Client: The target is a bacterial GIY-YIG domain-containing protein.

Target sequence: MYFIYILQSLKDQRTYVGYTDNVERRLIQHNSGYVRSTKHRIPFKLVFTEEFEIPAEAKRRELYWKSGAGRRQLKEYFDK

Starting minibinder: QSPEEIRRKGEIIIRVIEEYGLDYSAPVVRFLKEALREGDYKSAEMYIDTLVMMARAAPRAHEEYMRLAQ

The two are predicted to dock like this:
Amino acid sequence: MYFIYILQSLKDQRTYVGYTDNVERRLIQHNSGYVRSTKHRIPFKLVFTEEFEIPAEAKRRELYWKSGAGRRQLKEYFDK
Amino acid sequence: QSPEEIRRKGEIIIRVIEEYGLDYSAPVVRFLKEALREGDYKSAEMYIDTLVMMARAAPRAHEEYMRLAQ
């Protein structure tokens, strides 16, 4: 199983979109400060995940959430 | 959750982390302590949820938290 996960930084309120085979382990890695690209933005909360059997599907969803359309959808979610 | 419940759960998870030596949680424990000190219970609740999820990497610690926080 493959997962897209979306985190929100509690420090800057901006999102992070990632891809993993284990969401729980990956979130712990981020919040422990072990991920170089995000260590200065911790702590993160998990907003949601999407599960896929096929890696190509997960990759398409990762690209969507990183796109302008995905960013607008996330902004609408948080502005509620 | 009331501010009182958030403080109680925050104190419990901090104690469990210290008791079980969960050093990887230290950065988030610092944020939780600051939030509680400032009375920012919205943030504190989120930090507690984060720490409880992280404690699952140490199942005995997680089980102890769940027992104490009920």
């Amino acid at each position: 199983m493959y997962f897209i996960y979306i985190l929100q930084s509690l420090k800057d309120q901006r999102t992070y979109v990632g891809y993993t085979d284990n969401v729980e382990r990956r979130l712990i890695q981020h919040n422990s400060g072990y991920v170089r690209s995000t260590k200065h933005r911790i702590p993160f909360k998990l907003v949601f995940t999407e599960e896929f059997e096929i890696p190509a599907e997960a990759k398409r969803r990762e690209l969507y959430w990183k796109s302008g359309a995905g960013r607008r959808q996330l902004k609408e979610y948080f502005d509620k | 959750q009331s501010p009182e419940e958030i403080r109680r759960k925050g104190e419990i998870i901090i104690r469990v982390i210290e008791e079980y030596g969960l050093d990887y949680s230290a950065p988030v424990v610092r944020f939780l302590k600051e939030a509680l000190r400032e009375g920012d219970y919205k943030s504190a609740e989120m930090y507690i949820d984060t720490l409880v999820m992280m404690a699952r990497a140490a199942p005995r610690a997680h089980e102890e938290y769940m027992r104490l926080a009920q």

Consultant: All the structures and outcomes here are computed predictions rather than measurements, and real binding may differ.

Client: State how the binder swap R56K alters the interaction with the target.

Consultant: It leaves the predicted interaction essentially unaltered. R56, in the binder's third helix, rests against target E24 and forms a salt bridge with it. Lysine keeps the positive charge but only grazes E24, and binder M53 loses its contact there too. The salt bridge therefore seems to contribute little. The starting design stays as the parent sequence, the best so far, against which each candidate is compared.

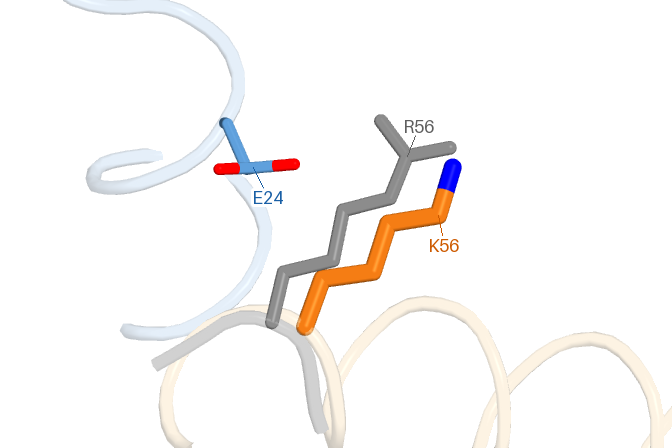
R56K beside target E24, with the old side chain in gray, the new one in orange and the target residue in blue. Here and below, any dashes link polar atoms that lie close in one sampled model; only those that persist from model to model count as bonds in the text.

Client: Rate Y47F: helps, hurts, or neutral?

Consultant: Hurts, by prediction. Y47, in the third helix, lies against target L10 and P43, whereas the phenylalanine candidate cannot be placed reliably on the target. Only a hydroxyl is removed, so that polar tip may matter, although the contacts show no hydrogen bond to explain why.

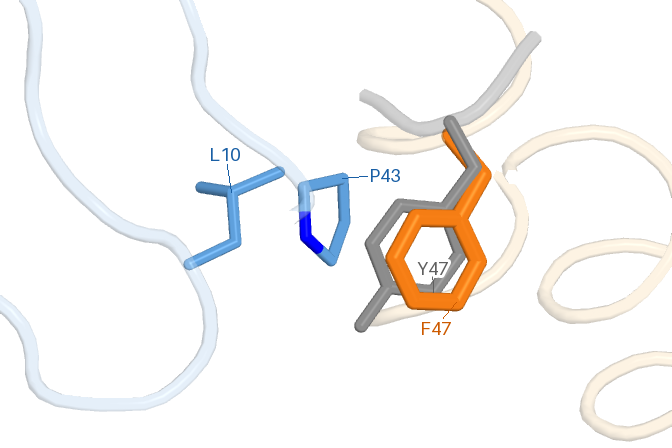
Y47F with target L10 and P43.

Client: Would you keep the Y24Q candidate or drop it?

Consultant: Drop it; predicted binding suffers. Binder Y24, in the second helix, leans on target I28 and makes a backbone hydrogen bond to target S32. With glutamine, no dependable binding arrangement emerges. Glutamine can form hydrogen bonds, but it probably lacks the broad face needed to cover a hydrophobic isoleucine.

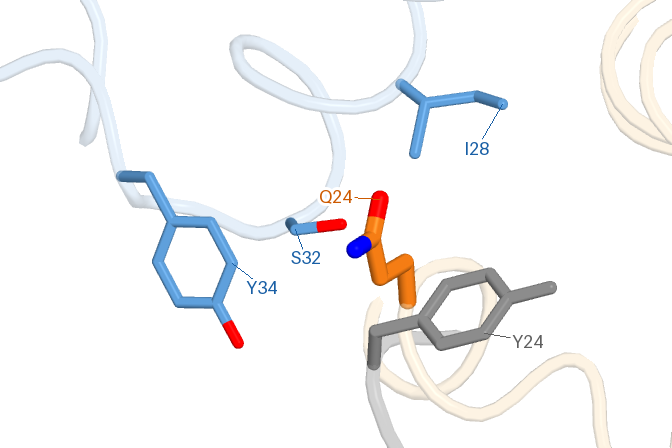
Y24Q with target I28, S32 and Y34.

Client: Tell me whether Y24S affects how the binder binds the target.

Consultant: It seems to: modelled binding weakens, and the binder's placement is again uncertain. Serine has a hydroxyl, as tyrosine does, but is much shorter. Both polar replacements fare worse, which suggests that the large ring against target I28 is what counts.

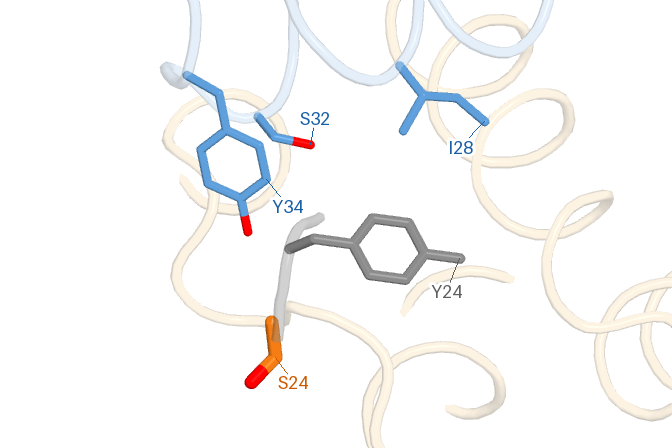
Y24S laid onto the parent sequence's pose, near target I28, S32 and Y34.

Client: What does combining Y24Q/Y47F do to the interaction?

Consultant: The predicted interaction is diminished. This candidate alters both the tyrosine at target I28 and S32 and the one at target L10 and P43, and it yields no trustworthy complex. Each swap is unfavorable alone, and there is no sign that one rescues the other.

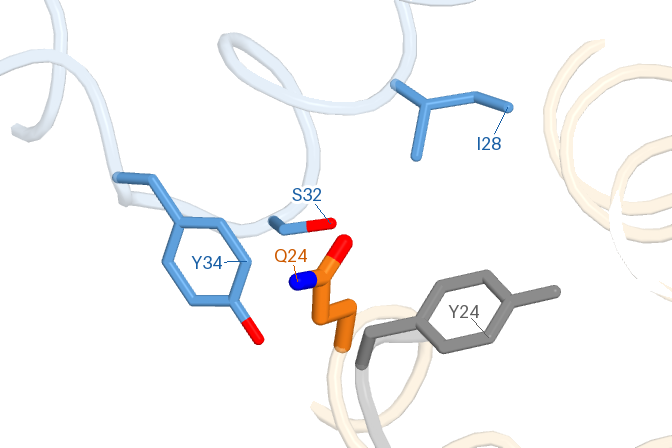
Y24Q from the double swap, laid onto the parent sequence's pose, with target I28, S32 and Y34.

Client: Does M54V help, hurt, or make no difference?

Consultant: It is expected to hurt. M54 reaches from the third helix to target I28 and N31, while the valine candidate has no clear position on the target. Valine is shorter and branches next to the backbone, so it plausibly cannot span the gap that flexible methionine fills.

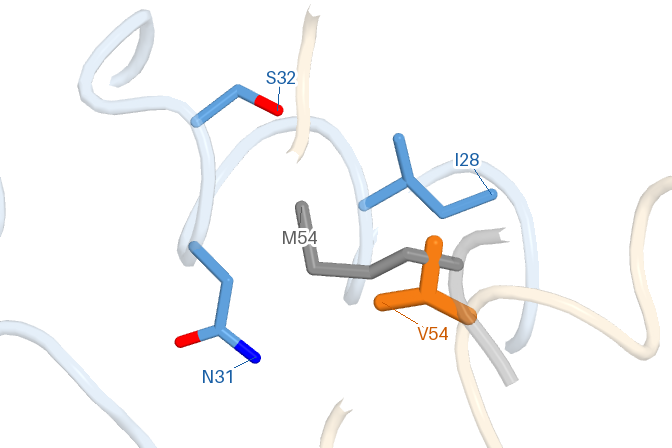
M54V with target I28, N31 and S32.

Client: Would you keep T50K or drop it?

Consultant: Drop it; computed binding suffers. T50, in the third helix, only brushes target N31 and F44. With lysine, the model cannot settle on how the proteins meet. My inference is that a long, charged side chain is hard to fit or keep hydrated at this spot.

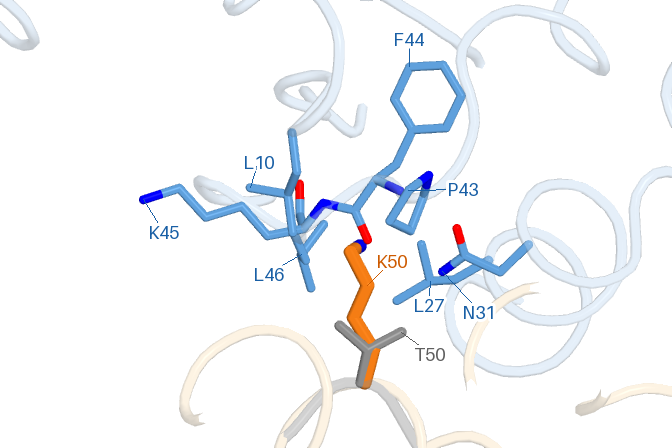
T50K laid onto the parent sequence's pose, among target residues including L10, N31, P43 and F44.

Client: Tell me whether R56Y/A57F affects binding.

Consultant: It seems to: predicted binding weakens. In the parent sequence, these third-helix neighbors provide the salt bridge to target E24 and a faint touch on target I28, respectively. The candidate's docking is too uncertain to read new contacts from. Two bulky rings may crowd this edge, but neither swap can be blamed separately.

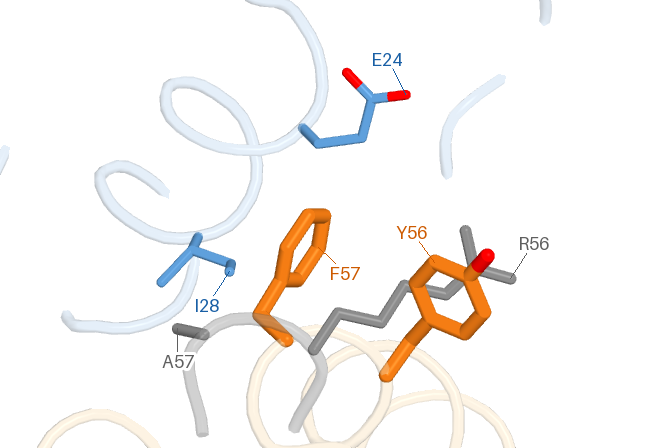
R56Y/A57F with target E24 and I28.

Client: State how V28I alters the interaction.

Consultant: The modelled interaction is enhanced. Binder V28, in the second helix, sits against target P43, and isoleucine, one carbon larger, reaches target I42 as well. Elsewhere, binder Y24 gains target Y34 and binder M54 gains target S32, while binder P27, Y47 and M53 let go of target I42, L10 and E24, respectively. The benefit may come from added hydrophobic contact or from this broader resettling. V28I joins the parent sequence.

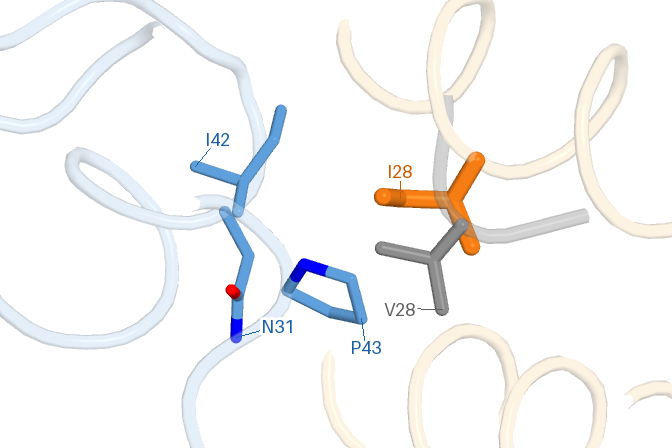
V28I with target N31, I42 and P43.

Client: Rate T50V: helps, hurts, or neutral?

Consultant: Helps, according to the prediction. In the current parent sequence, T50 nestles against target N31 and P43, and valine keeps both partners, so the contacts alone don't explain the gain. Valine has nearly threonine's shape, with a methyl in place of the hydroxyl, and is probably easier to bury beside a proline. T50V is carried forward with V28I.

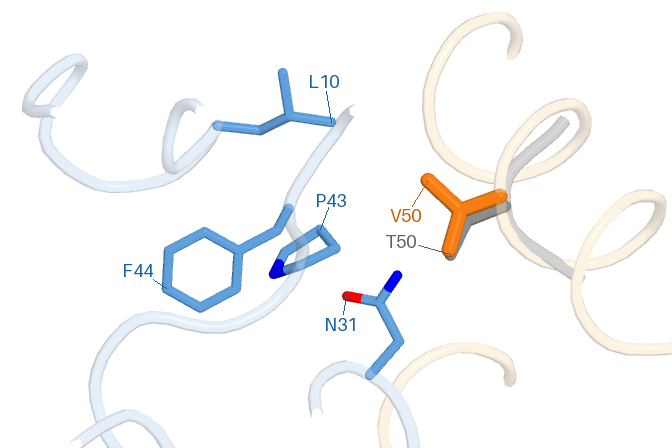
T50V with target L10, N31, P43 and F44.

Client: Is V50L one to keep or to drop?

Consultant: Drop it; binding is expected to suffer. Valine touches target N31 and P43, but leucine holds only N31. Binder I28 also shifts from target I42 to N31, and binder M46 and M54 lose target L10 and S32, respectively. Leucine is hydrophobic too, so its greater size or different branching probably disturbs the fit.

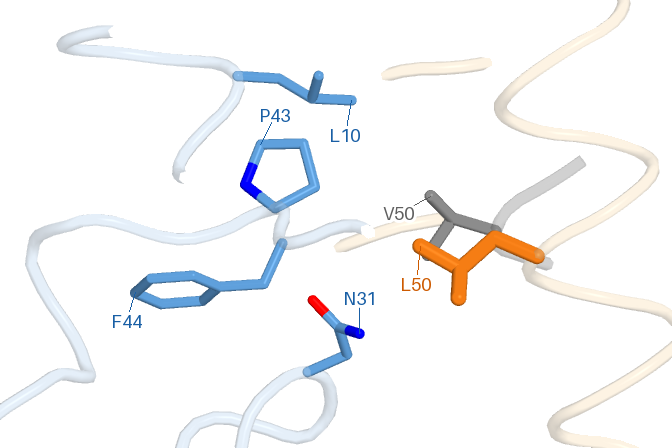
V50L with target L10, N31, P43 and F44.

Client: Does Y47L/A57V affect how the binder binds?

Consultant: It seems to: predicted binding weakens sharply. Leucine retains the tyrosine's contact with target P43, and V57 presses on target E24 and I28, where alanine hardly reaches I28. Meanwhile, binder V50 loses target P43, and binder I28 trades target I42 for N31. Either the missing ring or the added bulk could be shifting the binder. New contacts at one spot need not improve the whole interface.

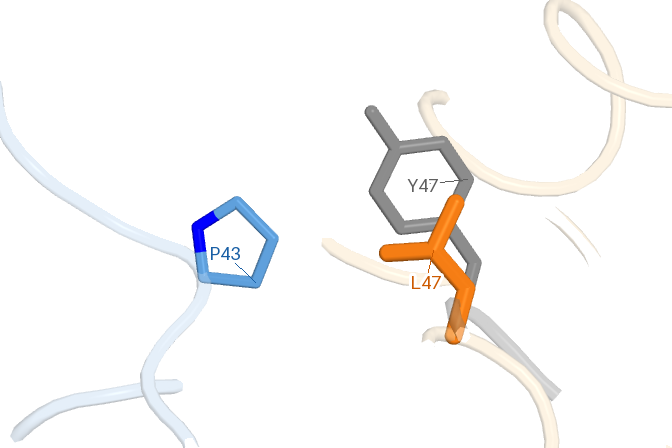
Y47L from the double swap, with target P43.

Client: How does P27Y alter the interaction?

Consultant: The computed interaction is greatly diminished. Binder P27, in the second helix, meets target I42 in the current parent sequence, and the tyrosine candidate finds no convincing bound position. Proline is compact and restricts the backbone, so a large aromatic replacement may crowd the target's loop, change the local helix geometry, or both.

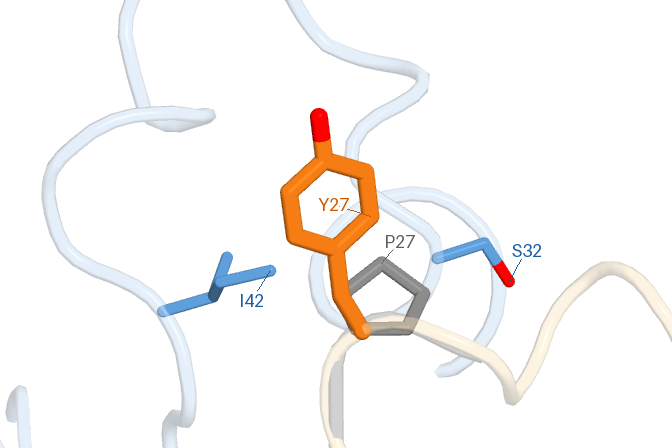
P27Y laid onto the parent sequence's pose, near target S32 and I42.

Client: Rate I28V/M46Q: helps, hurts, or neutral?

Consultant: Helps, in the model. Binder position 28 returns to valine, touching target N31 and P43 instead of I42 and P43. In the third helix, Q46 keeps methionine's contact with target L10, and binder Y47 regains L10. Glutamine may suit this spot by touching the leucine while offering its amide to water, but the swaps come together, so neither gets sole credit. The parent sequence now differs from the start by M46Q/T50V.

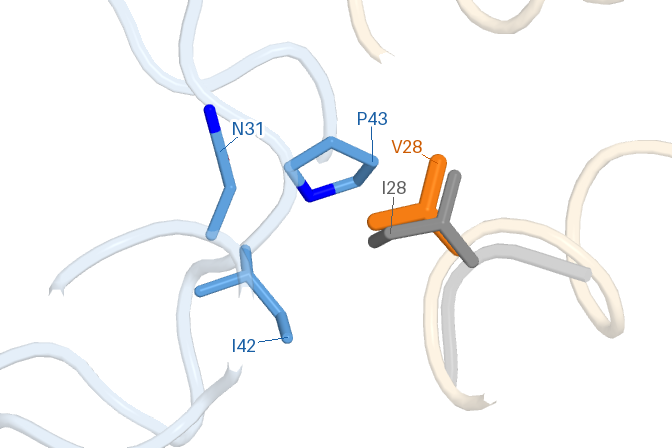
I28V from the double swap, with target N31, I42 and P43.

Client: Would you keep the S25A candidate or drop it?

Consultant: Either way; predicted binding hardly shifts. Neither serine nor alanine at this second-helix position makes a lasting contact with the target, which probably explains the indifference. The parent sequence keeps S25.

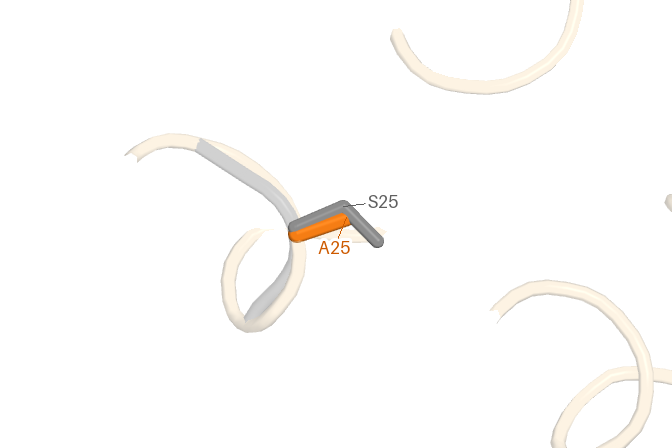
S25A, with no target residue close enough to be drawn.

Client: Tell me whether M53I/M54F affects binding.

Consultant: It seems to: modelled binding becomes much weaker. In the third helix, M53 covers target L27 and I28, whereas isoleucine meets target E24 and L27. F54 keeps the methionine's partners, target I28, N31 and S32, but binder V28 loses target P43. Stiffer side chains may conform less well to the target's helix than two methionines do, though this candidate cannot separate their effects.

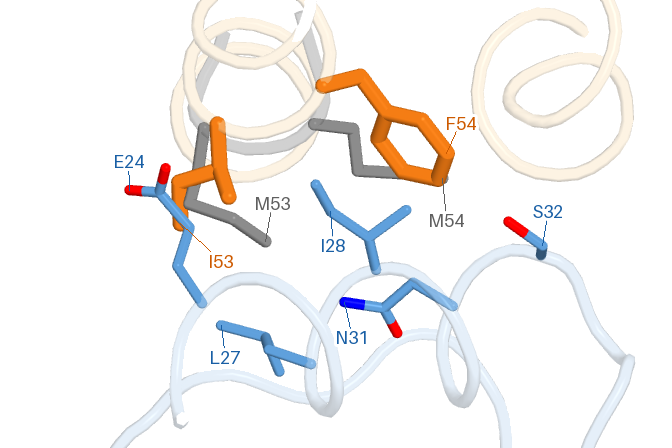
M53I/M54F with target E24, L27, I28, N31 and S32.

Client: State how R30N alters the interaction.

Consultant: It leaves the expected interaction about the same. Binder position 30 is in the second helix, and neither arginine nor asparagine engages the target consistently, so the positive charge appears dispensable. R30 stays in the parent sequence.

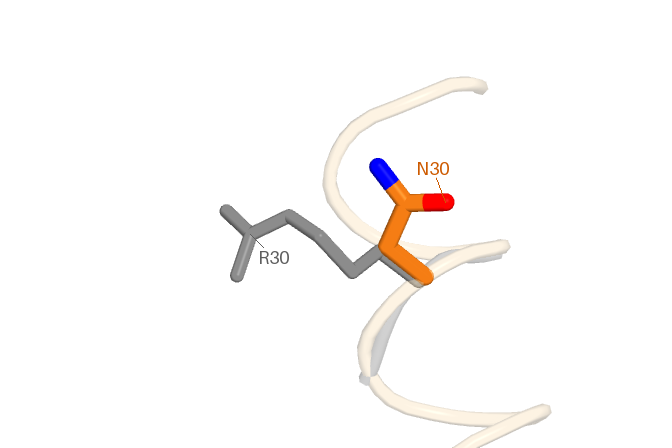
R30N, with no target residue near enough to show.

Client: Is I48V helpful, harmful, or neutral?

Consultant: Neutral, by prediction. Although it follows Y47 in the binder's third helix, position 48 has no persistent target contact as either isoleucine or valine. Trimming one carbon seems tolerated, and the parent sequence is unchanged.

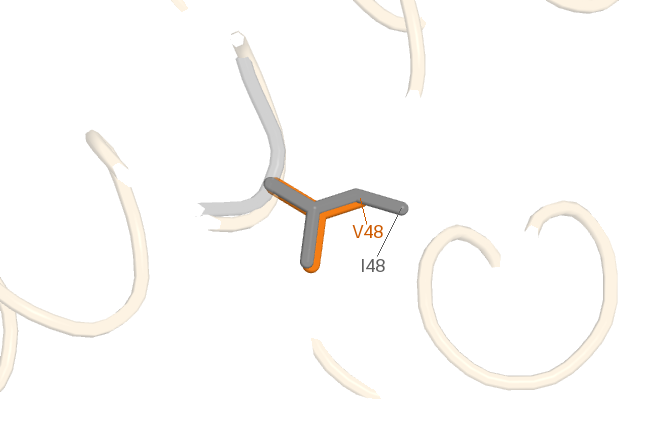
I48V, with no target residue within drawing range.

Client: Would you keep Q46L/M53I or drop it?

Consultant: Either way; computed binding stays about level, so the parent sequence stands. Leucine touches target L10 as glutamine does. I53 only skims target L27 and I28, which methionine covers, and binder M54 loses target I28. Tolerance of M53I here points toward M54F as the trouble in M53I/M54F, but Q46L could be masking a cost.

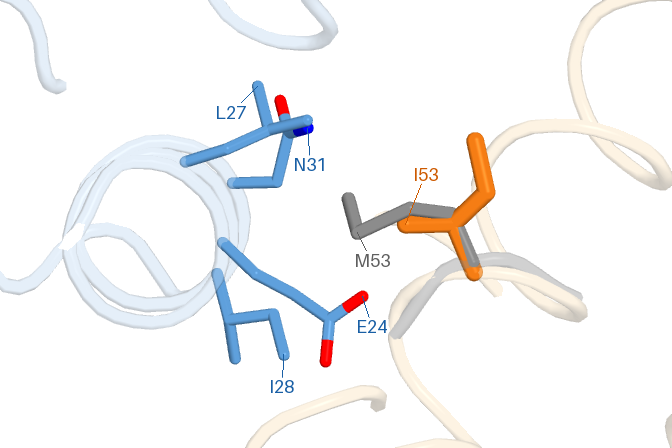
M53I from the double swap, with target E24, L27, I28 and N31.

Client: Which candidate is best overall?

Consultant: The one carrying M46Q/T50V relative to the start. It is predicted to bind far better than the starting design, with a confidently modelled interface.

Its sequence: QSPEEIRRKGEIIIRVIEEYGLDYSAPVVRFLKEALREGDYKSAEQYIDVLVMMARAAPRAHEEYMRLAQ

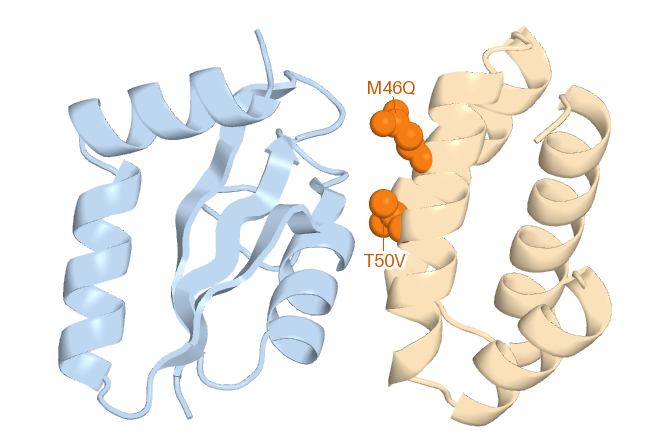
The whole final complex, with the target in pale blue, the binder in pale orange and the M46Q/T50V side chains as orange spheres.

Client: What does this target want from a binder?

Consultant: The predictions favor a close, mostly hydrophobic fit across two patches. One is the target's helix from E24 to S32. There, binder Y24 covers target I28 and nearby Y34 and makes a backbone hydrogen bond to S32, while binder M53 and M54 spread over target L27, I28, N31 and S32. Tyrosine at binder position 24 and a long, flexible side chain at 54 are favored. Binder R56 pairs with target E24, though lysine serves about equally.

The other patch is formed by the target's loop residues L10, I42 and P43. Binder F31, which no candidate varies, covers I42 and P43, and binder Y47 spans L10 and P43, where it is preferred to phenylalanine. Binder position 46 reaches target L10 as glutamine, methionine or leucine. Between the patches, against target N31 and P43, the predictions favor compact, branched hydrophobic residues: valine or isoleucine at binder position 28, and valine at 50.

On the binder, they argue against lysine or leucine at 50, glutamine or serine at 24, valine at 54 and tyrosine in place of P27. Enlarging A57 or putting a ring at 54 also looks risky, although that evidence comes only from paired swaps. The swaps at 25, 30 and 48, which lack steady contact with the target, bring no predicted gain.